# Reading the interface between a minibinder and IscA

The target is IscA, an iron-binding Fe-S cluster assembly protein from Bacillales.

Target sequence: MIITNEAELLLKEFLDAHGLEGIRLTVEAGDHGPQFSITFDEPQEFDVIQKIRGIRVAVDAQLTDTDLLVLDAEEGPGGRGIVLRS

Starting binder: SRITVLFFPGGRVVNLFSDEGSDIAVANISAVDGDLSIEIAKEIFEEVAEEYSDELTEIIASFESNGERYVLTWTKDEDGESTYTLEKIDN

This is the structural model for those sequences.
Amino acid sequence: MIITNEAELLLKEFLDAHGLEGIRLTVEAGDHGPQFSITFDEPQEFDVIQKIRGIRVAVDAQLTDTDLLVLDAEEGPGGRGIVLRS
Amino acid sequence: SRITVLFFPGGRVVNLFSDEGSDIAVANISAVDGDLSIEIAKEIFEEVAEEYSDELTEIIASFESNGERYVLTWTKDEDGESTYTLEKIDN
């Protein structure tokens, strides 16, 4: 997984404002098969922990092919957001 | 597919799930701090629908409030008119 400079800044700002240390990457069932999901809850017991640009990234142990994922900044309602793309 | 994470005041977050070429998206609305009120969820959802109204014609968003599950739906018809609905999900 790659986190862009702009995504790093947005994430750190949000995490710091709410006393959070990182994100969790999971898989949820979707209409078109499994999809990635980003949550802000605490790491689970078997998560693979990475630190990327000073951000803790907890990856569900069942996930594969996460090396190609990019977190990037995106403009959205109420300001800025992040997008997870591959 | 694409996942977009939108940040709102008060620790509210929207995960928006979309596919290229689709005018329908699925979303989840949540809060990192405390419970999410129905009123706040509706306000956030309306902002999201307005932002994406040029790209989408339907958004279906789920959220939880006070232990209950809800679904918000926004649709835009051929004339550009928006309709919002809210349903409580009983299982």

Every structure and every mutation's effect described here is computed rather than measured.

## The second strand and the loops

Round 1. Problem: In which direction does N15T shift predicted affinity for the target?

Solution: Neither; affinity is likely about unchanged. Asn15, on the binder's second strand, hydrogen-bonds to the backbone of target Ile38, whereas threonine only grazes that residue and Ser37. The bond appears dispensable, and the starting design remains the running best.

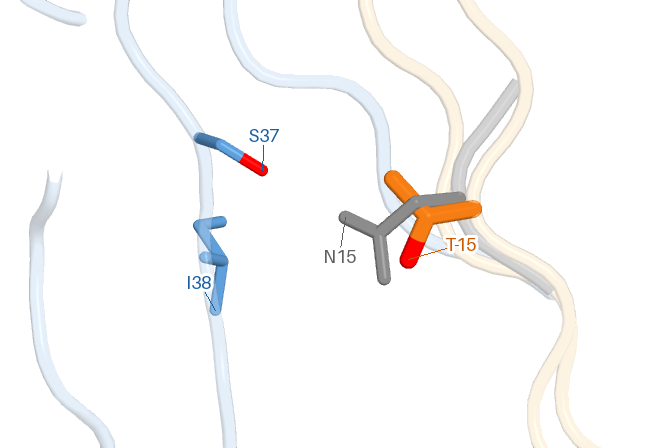
N15T beside target Ser37 and Ile38, with the old side chain gray, the new one orange and target residues blue. In every panel, a dashed line is a polar contact in that particular model; the text counts only contacts that most of the models share.

Round 2. Problem: Does V32N raise, lower or preserve predicted binding?

Solution: It lowers it sharply. Binder Val32 sits in a loop against target Phe14, His18, Leu20 and Phe40. With asparagine, no reliable complex is predicted, probably because a polar amide is poorly suited to this largely hydrophobic patch. Valine stays.

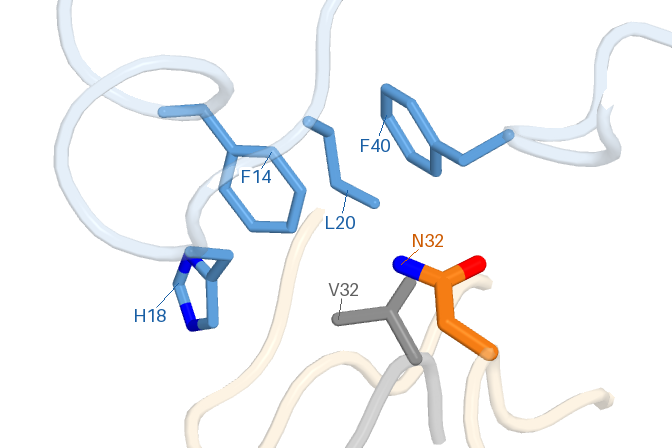
V32N with target Phe14, His18, Leu20 and Phe40.

Round 3. Problem: Can you tell whether D19L improves affinity?

Solution: Predicted affinity holds steady. The binder's loop residue Asp19 rests against target His32 and hydrogen-bonds to it. Leucine keeps the contact without the bond, while binder Glu51 loses touch with target Gly76. Neither loss seems costly, but the mutation is not kept.

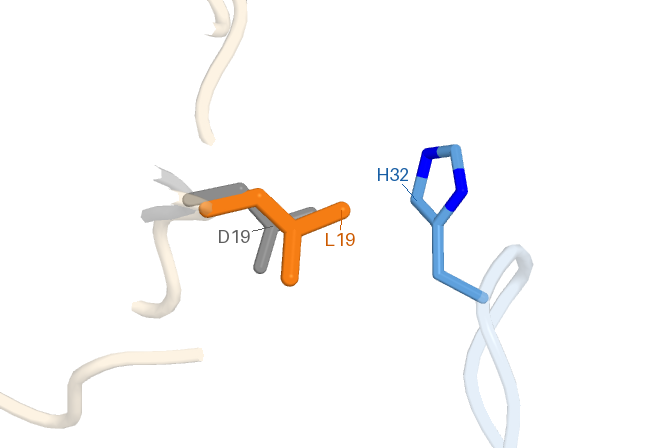
D19L next to target His32.

Round 4. Problem: Does G11F compromise recognition of the target?

Solution: Yes, predicted recognition suffers. Gly11, on the binder's second strand, lies just within reach of target Phe14 and His18. The new ring leans on His18, and binder Phe17 and Tyr52 gain contacts elsewhere. However, binder Asp33 loses its hydrogen bond to target His18, and binder Val32 parts from target Leu20. The added bulk may displace that loop, and glycine stays.

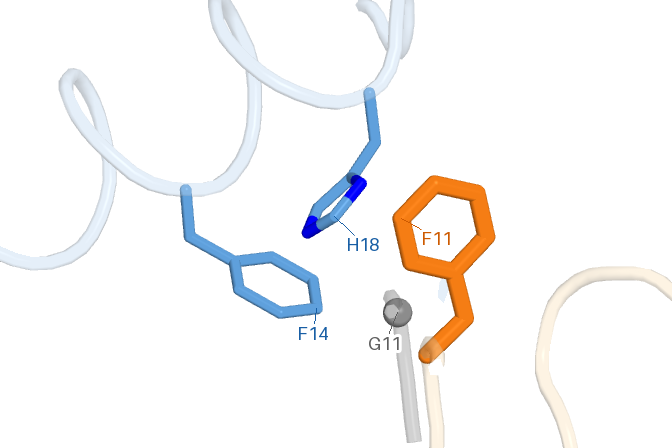
G11F with target Phe14 and His18.

## Across the first and second strands

Round 5. Problem: Hypothetically, would F8L make binding worse or better?

Solution: Neither, by prediction. Phe8, on the binder's first strand, lies against target Pro77, while leucine only brushes target Phe14. Binder Leu6 and Glu51 shift contacts toward target Gly78, and binder Asp33 loses its bond to target His18. These changes may offset each other; the running best stands.

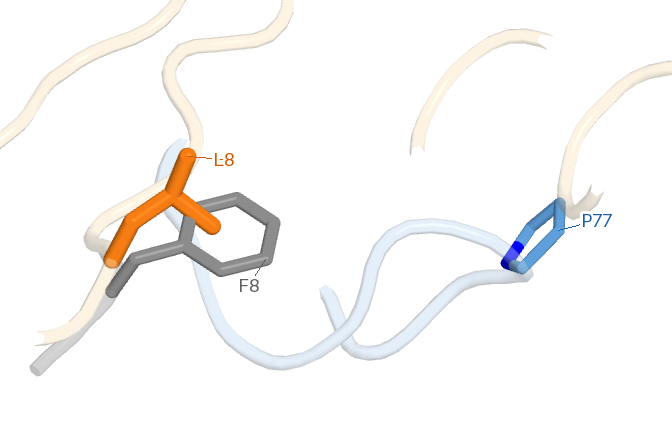
F8L near target Pro77.

Round 6. Problem: Which way does V5F move predicted affinity?

Solution: Downward. Val5, on the binder's first strand, nestles against target Ile38 and Ile82 and shares a backbone hydrogen bond with the latter. Phenylalanine keeps all this and reaches target Ser37, but binder Phe7 leaves target Gly81 and binder Asn15 loses its bond to target Ile38. The ring probably crowds the site, and it is not kept.

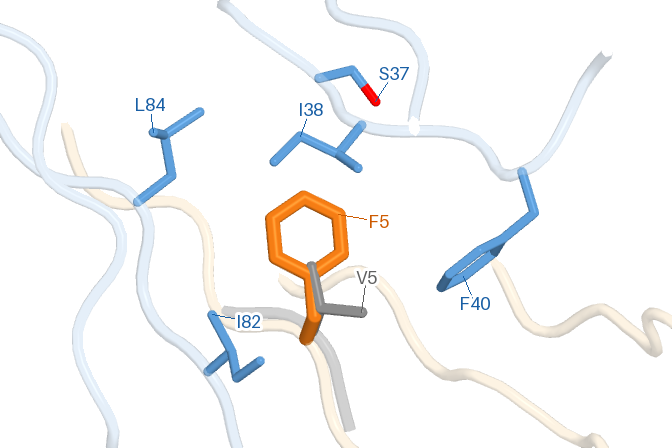
V5F among target Ser37, Ile38, Phe40, Ile82 and Leu84.

Round 7. Problem: Is binding expected to rise, fall or hold with G11D?

Solution: It is expected to fall steeply. Binder Gly11 sits close to target Phe14 and His18, but the aspartate variant cannot be placed on the target with confidence. A charged side chain may lack both room and access to water here. Glycine is retained.

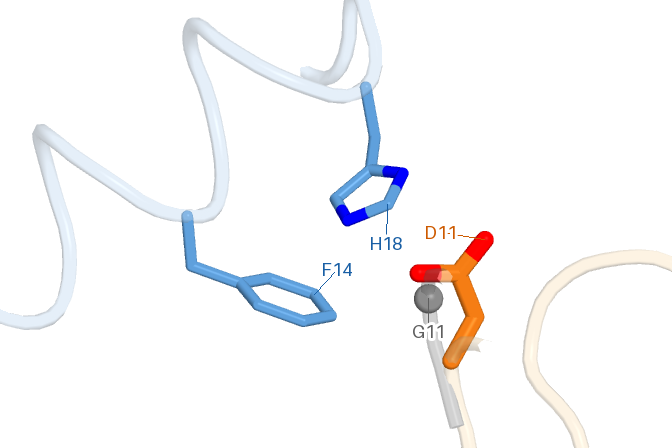
G11D beside target Phe14 and His18.

Round 8. Problem: Would you say G11L improves affinity?

Solution: No, predicted affinity drops greatly, and no dependable bound structure emerges. Aromatic, acidic and aliphatic replacements all trail glycine at binder position 11, suggesting a need for its small size or backbone freedom. The contacts do not establish why the larger phenylalanine does the least harm. The running best is unchanged.

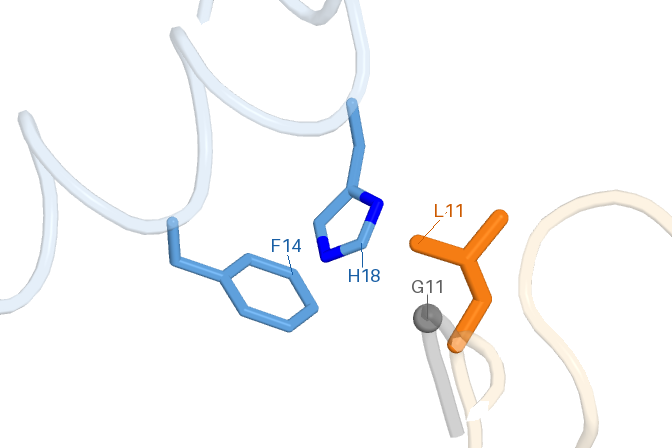
G11L beside target Phe14 and His18.

Round 9. Problem: Does V5A impair recognition of IscA?

Solution: Yes, modelled recognition weakens. Alanine retains binder Val5's contacts with target Ile38 and Ile82, including the backbone bond, so no lost partner explains the result. Since phenylalanine also fares worse, valine plausibly fills the space without overfilling it. It stays in place.

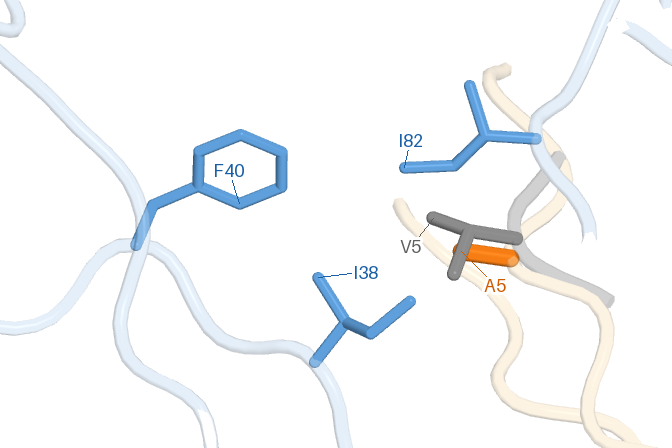
V5A with target Ile38, Phe40 and Ile82.

Round 10. Problem: Would the design bind better or worse with F7E?

Solution: Far worse, by prediction. Phe7, on the binder's first strand, sits among target Phe14, Phe40, Gly81 and Ile82. Glutamate yields no trustworthy complex and is rejected. The likely cause is the cost of stripping water from a charge to place it in nonpolar surroundings.

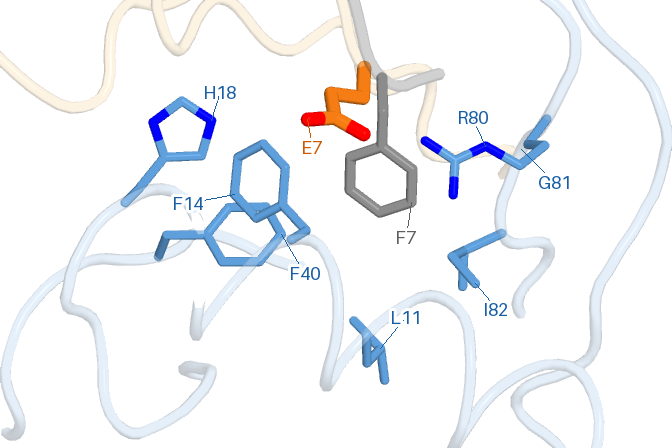
F7E amid target Leu11, Phe14, His18, Phe40, Arg80, Gly81 and Ile82.

## The binder's helix and the target's aromatic patch

Round 11. Problem: In which direction does E51Y shift predicted affinity?

Solution: Upward, and this variant becomes the running best. Glu51, on the binder's first helix, lies against target Gly76 and Pro77, and tyrosine has the same partners. The gain may come from the quality of that contact: a flat aromatic ring generally suits proline and exposed glycine backbone better than a flexible, charged side chain does.

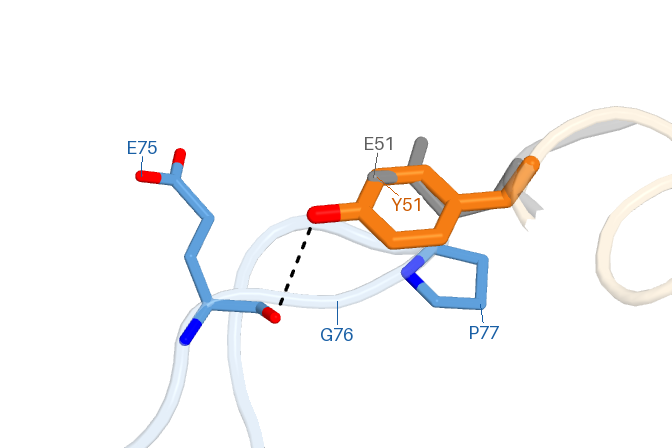
E51Y alongside target Glu75, Gly76 and Pro77.

Round 12. Problem: Does F7V strengthen, weaken or preserve modelled binding?

Solution: It weakens it. In the running best, binder Phe7 touches target Phe14, Phe40 and Ile82, whereas valine reaches only Phe14. Valine is hydrophobic but seems too short to span the patch, and it is not carried forward.

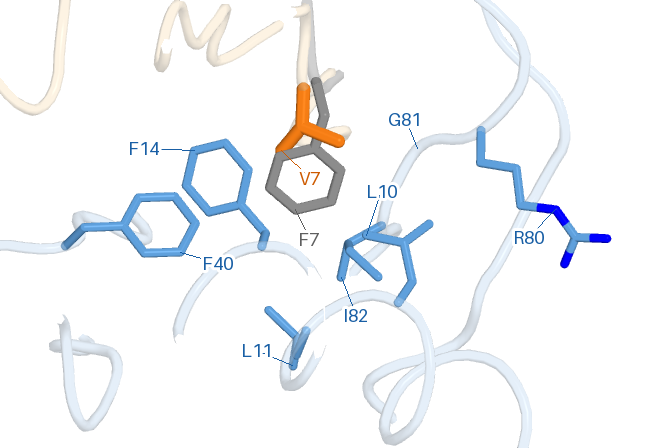
F7V with target residues including Phe14, Phe40 and Ile82.

Round 13. Problem: Can you judge whether F7K improves affinity?

Solution: Predicted affinity falls a long way. With lysine replacing the binder's ring against target Phe14, Phe40 and Ile82, no convincing binding arrangement is found. Together with glutamate, this suggests that the patch resists charge of either sign. The mutation is dropped.

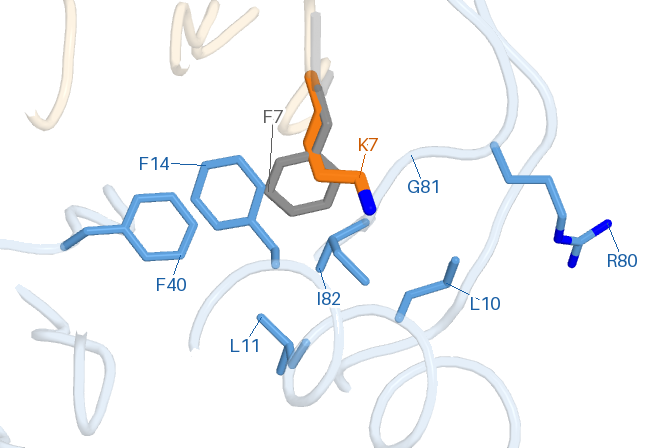
F7K with target residues including Phe14, Phe40 and Arg80.

Round 14. Problem: Is recognition of the target compromised by V48L?

Solution: No, predicted recognition is essentially unaffected. At this position on the binder's first helix, valine and leucine alike only skim target Pro77. A conservative swap at the rim apparently matters little, and valine stays.

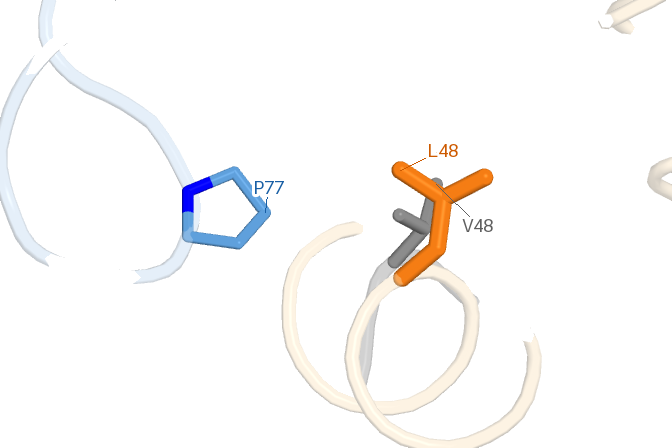
V48L near target Pro77.

Round 15. Problem: Suppose the binder carries F7L: is binding worse or better?

Solution: It is predicted to be better, and F7L joins E51Y in the running best. Leucine keeps contact with target Phe14 and Phe40, and its backbone gains a hydrogen bond to that of target Arg80. Both it and binder Val5 give up packing against target Ile82. Leucine may be long enough to span the aromatic patch, unlike valine, yet compact enough to let the backbones meet.

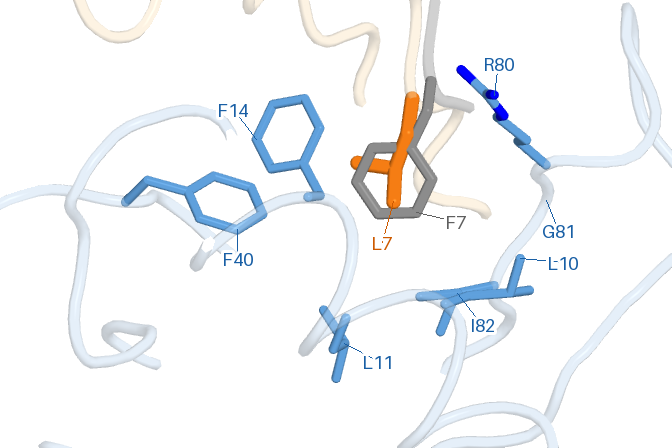
F7L with target residues including Phe14, Phe40, Arg80 and Ile82.

## Along the first strand

Round 16. Problem: Which way does L6V push predicted affinity?

Solution: Downward, so leucine stays. Either side chain at binder position 6 touches target Pro77. With valine, binder Val48 and Tyr52 also meet that proline, and binder Glu47 hydrogen-bonds to the backbone of target Gly78. These gains leave the decline unexplained: more contacts need not mean a better design.

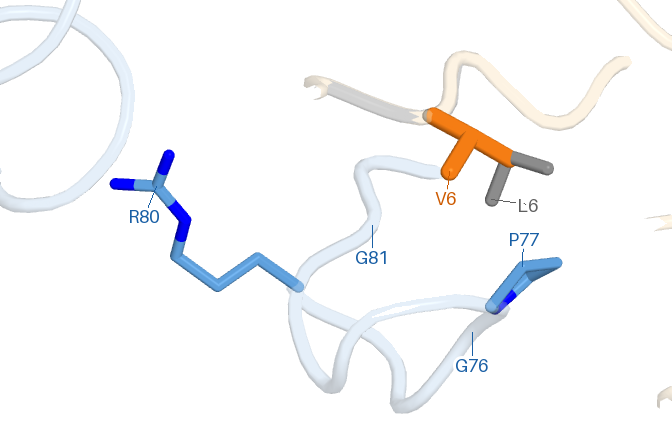
L6V with target Gly76, Pro77, Arg80 and Gly81.

Round 17. Problem: Does I3L raise, lower or maintain predicted binding?

Solution: It raises it, and I3L enters the running best. Binder Ile3 lies against target Phe36 and Leu84 and shares a backbone hydrogen bond with Leu84. Leucine preserves these interactions and also reaches target Ser37 and Ile38. The two side chains are isomers, so the benefit probably comes from shape, with leucine branching farther from the backbone.

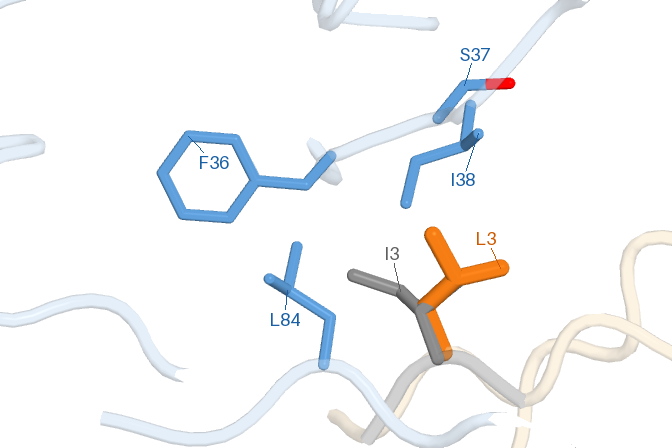
I3L among target Phe36, Ser37, Ile38 and Leu84.

Round 18. Problem: Would you expect L3M to improve affinity?

Solution: No, computed affinity drops. Methionine retains contact with target Ser37 and Ile38 and the backbone bond to Leu84, but no longer nestles against Phe36 or Leu84. Binder Phe17 newly touches target Ser37, apparently without compensating. An unbranched chain may fill this site less snugly than leucine, which is retained.

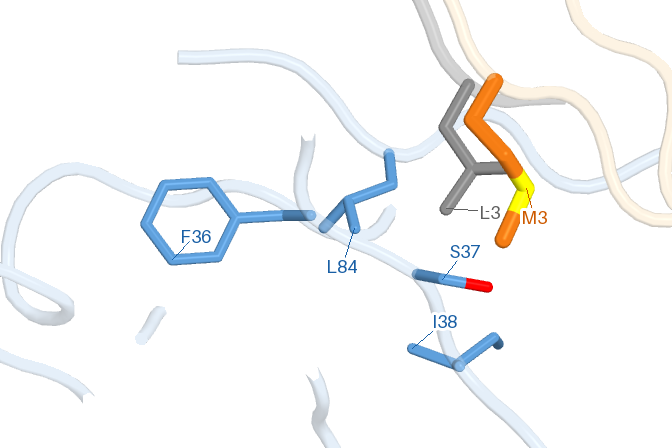
L3M among target Phe36, Ser37, Ile38 and Leu84.

Round 19. Problem: Does P9T compromise recognition?

Solution: No, predicted recognition is about the same. Binder Pro9 only grazes target Arg80, and threonine makes no consistent contact with the target. Binder Leu3 also loses touch with target Phe36, at little apparent cost. Position 9 seems peripheral, and the running best stands.

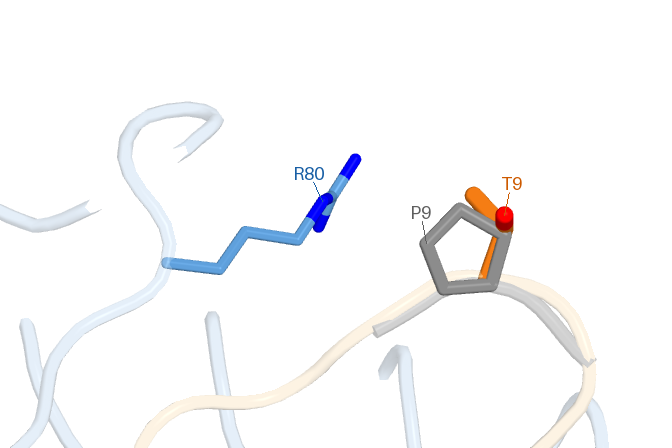
P9T near target Arg80.

## The interface as a whole

The overall best design carries I3L+F7L+E51Y. It is predicted to bind far better than the starting design, with a confidently modelled interface.

Its sequence: SRLTVLLFPGGRVVNLFSDEGSDIAVANISAVDGDLSIEIAKEIFEEVAEYYSDELTEIIASFESNGERYVLTWTKDEDGESTYTLEKIDN

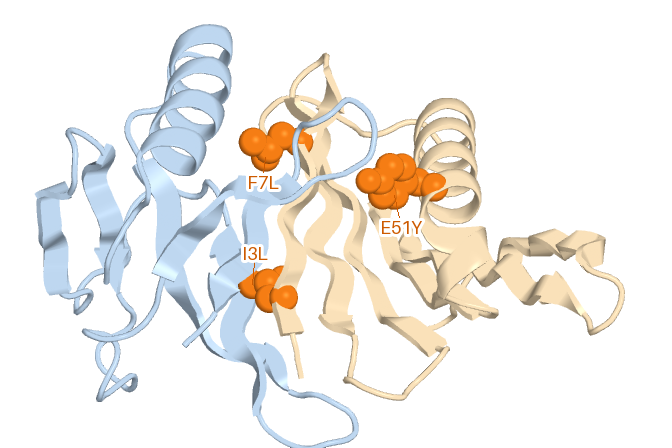
The final complex, with the target pale blue, the binder pale orange and the side chains of I3L+F7L+E51Y as orange spheres.

The predictions favor a binder whose first strand makes backbone hydrogen bonds from positions 3, 5 and 7 to target Leu84, Ile82 and Arg80, with a well-fitted hydrophobic side chain at each. Leucine outranks isoleucine and methionine at position 3, valine outranks alanine and phenylalanine at 5, and leucine outranks phenylalanine and valine at 7.

On one side of that strand, the target's Gly76 and Pro77 favor tyrosine over glutamate at binder position 51, and leucine does better than valine at position 6. On the other, the patch around target Phe14, His18 and Phe40 favors a nonpolar valine at binder position 32 and glycine at 11. The swaps tried at binder positions 8, 9, 15, 19 and 48 make little difference.

For predicted binding, the changes most worth avoiding are a charge at binder position 7, a polar amide at 32 and an added side chain at 11.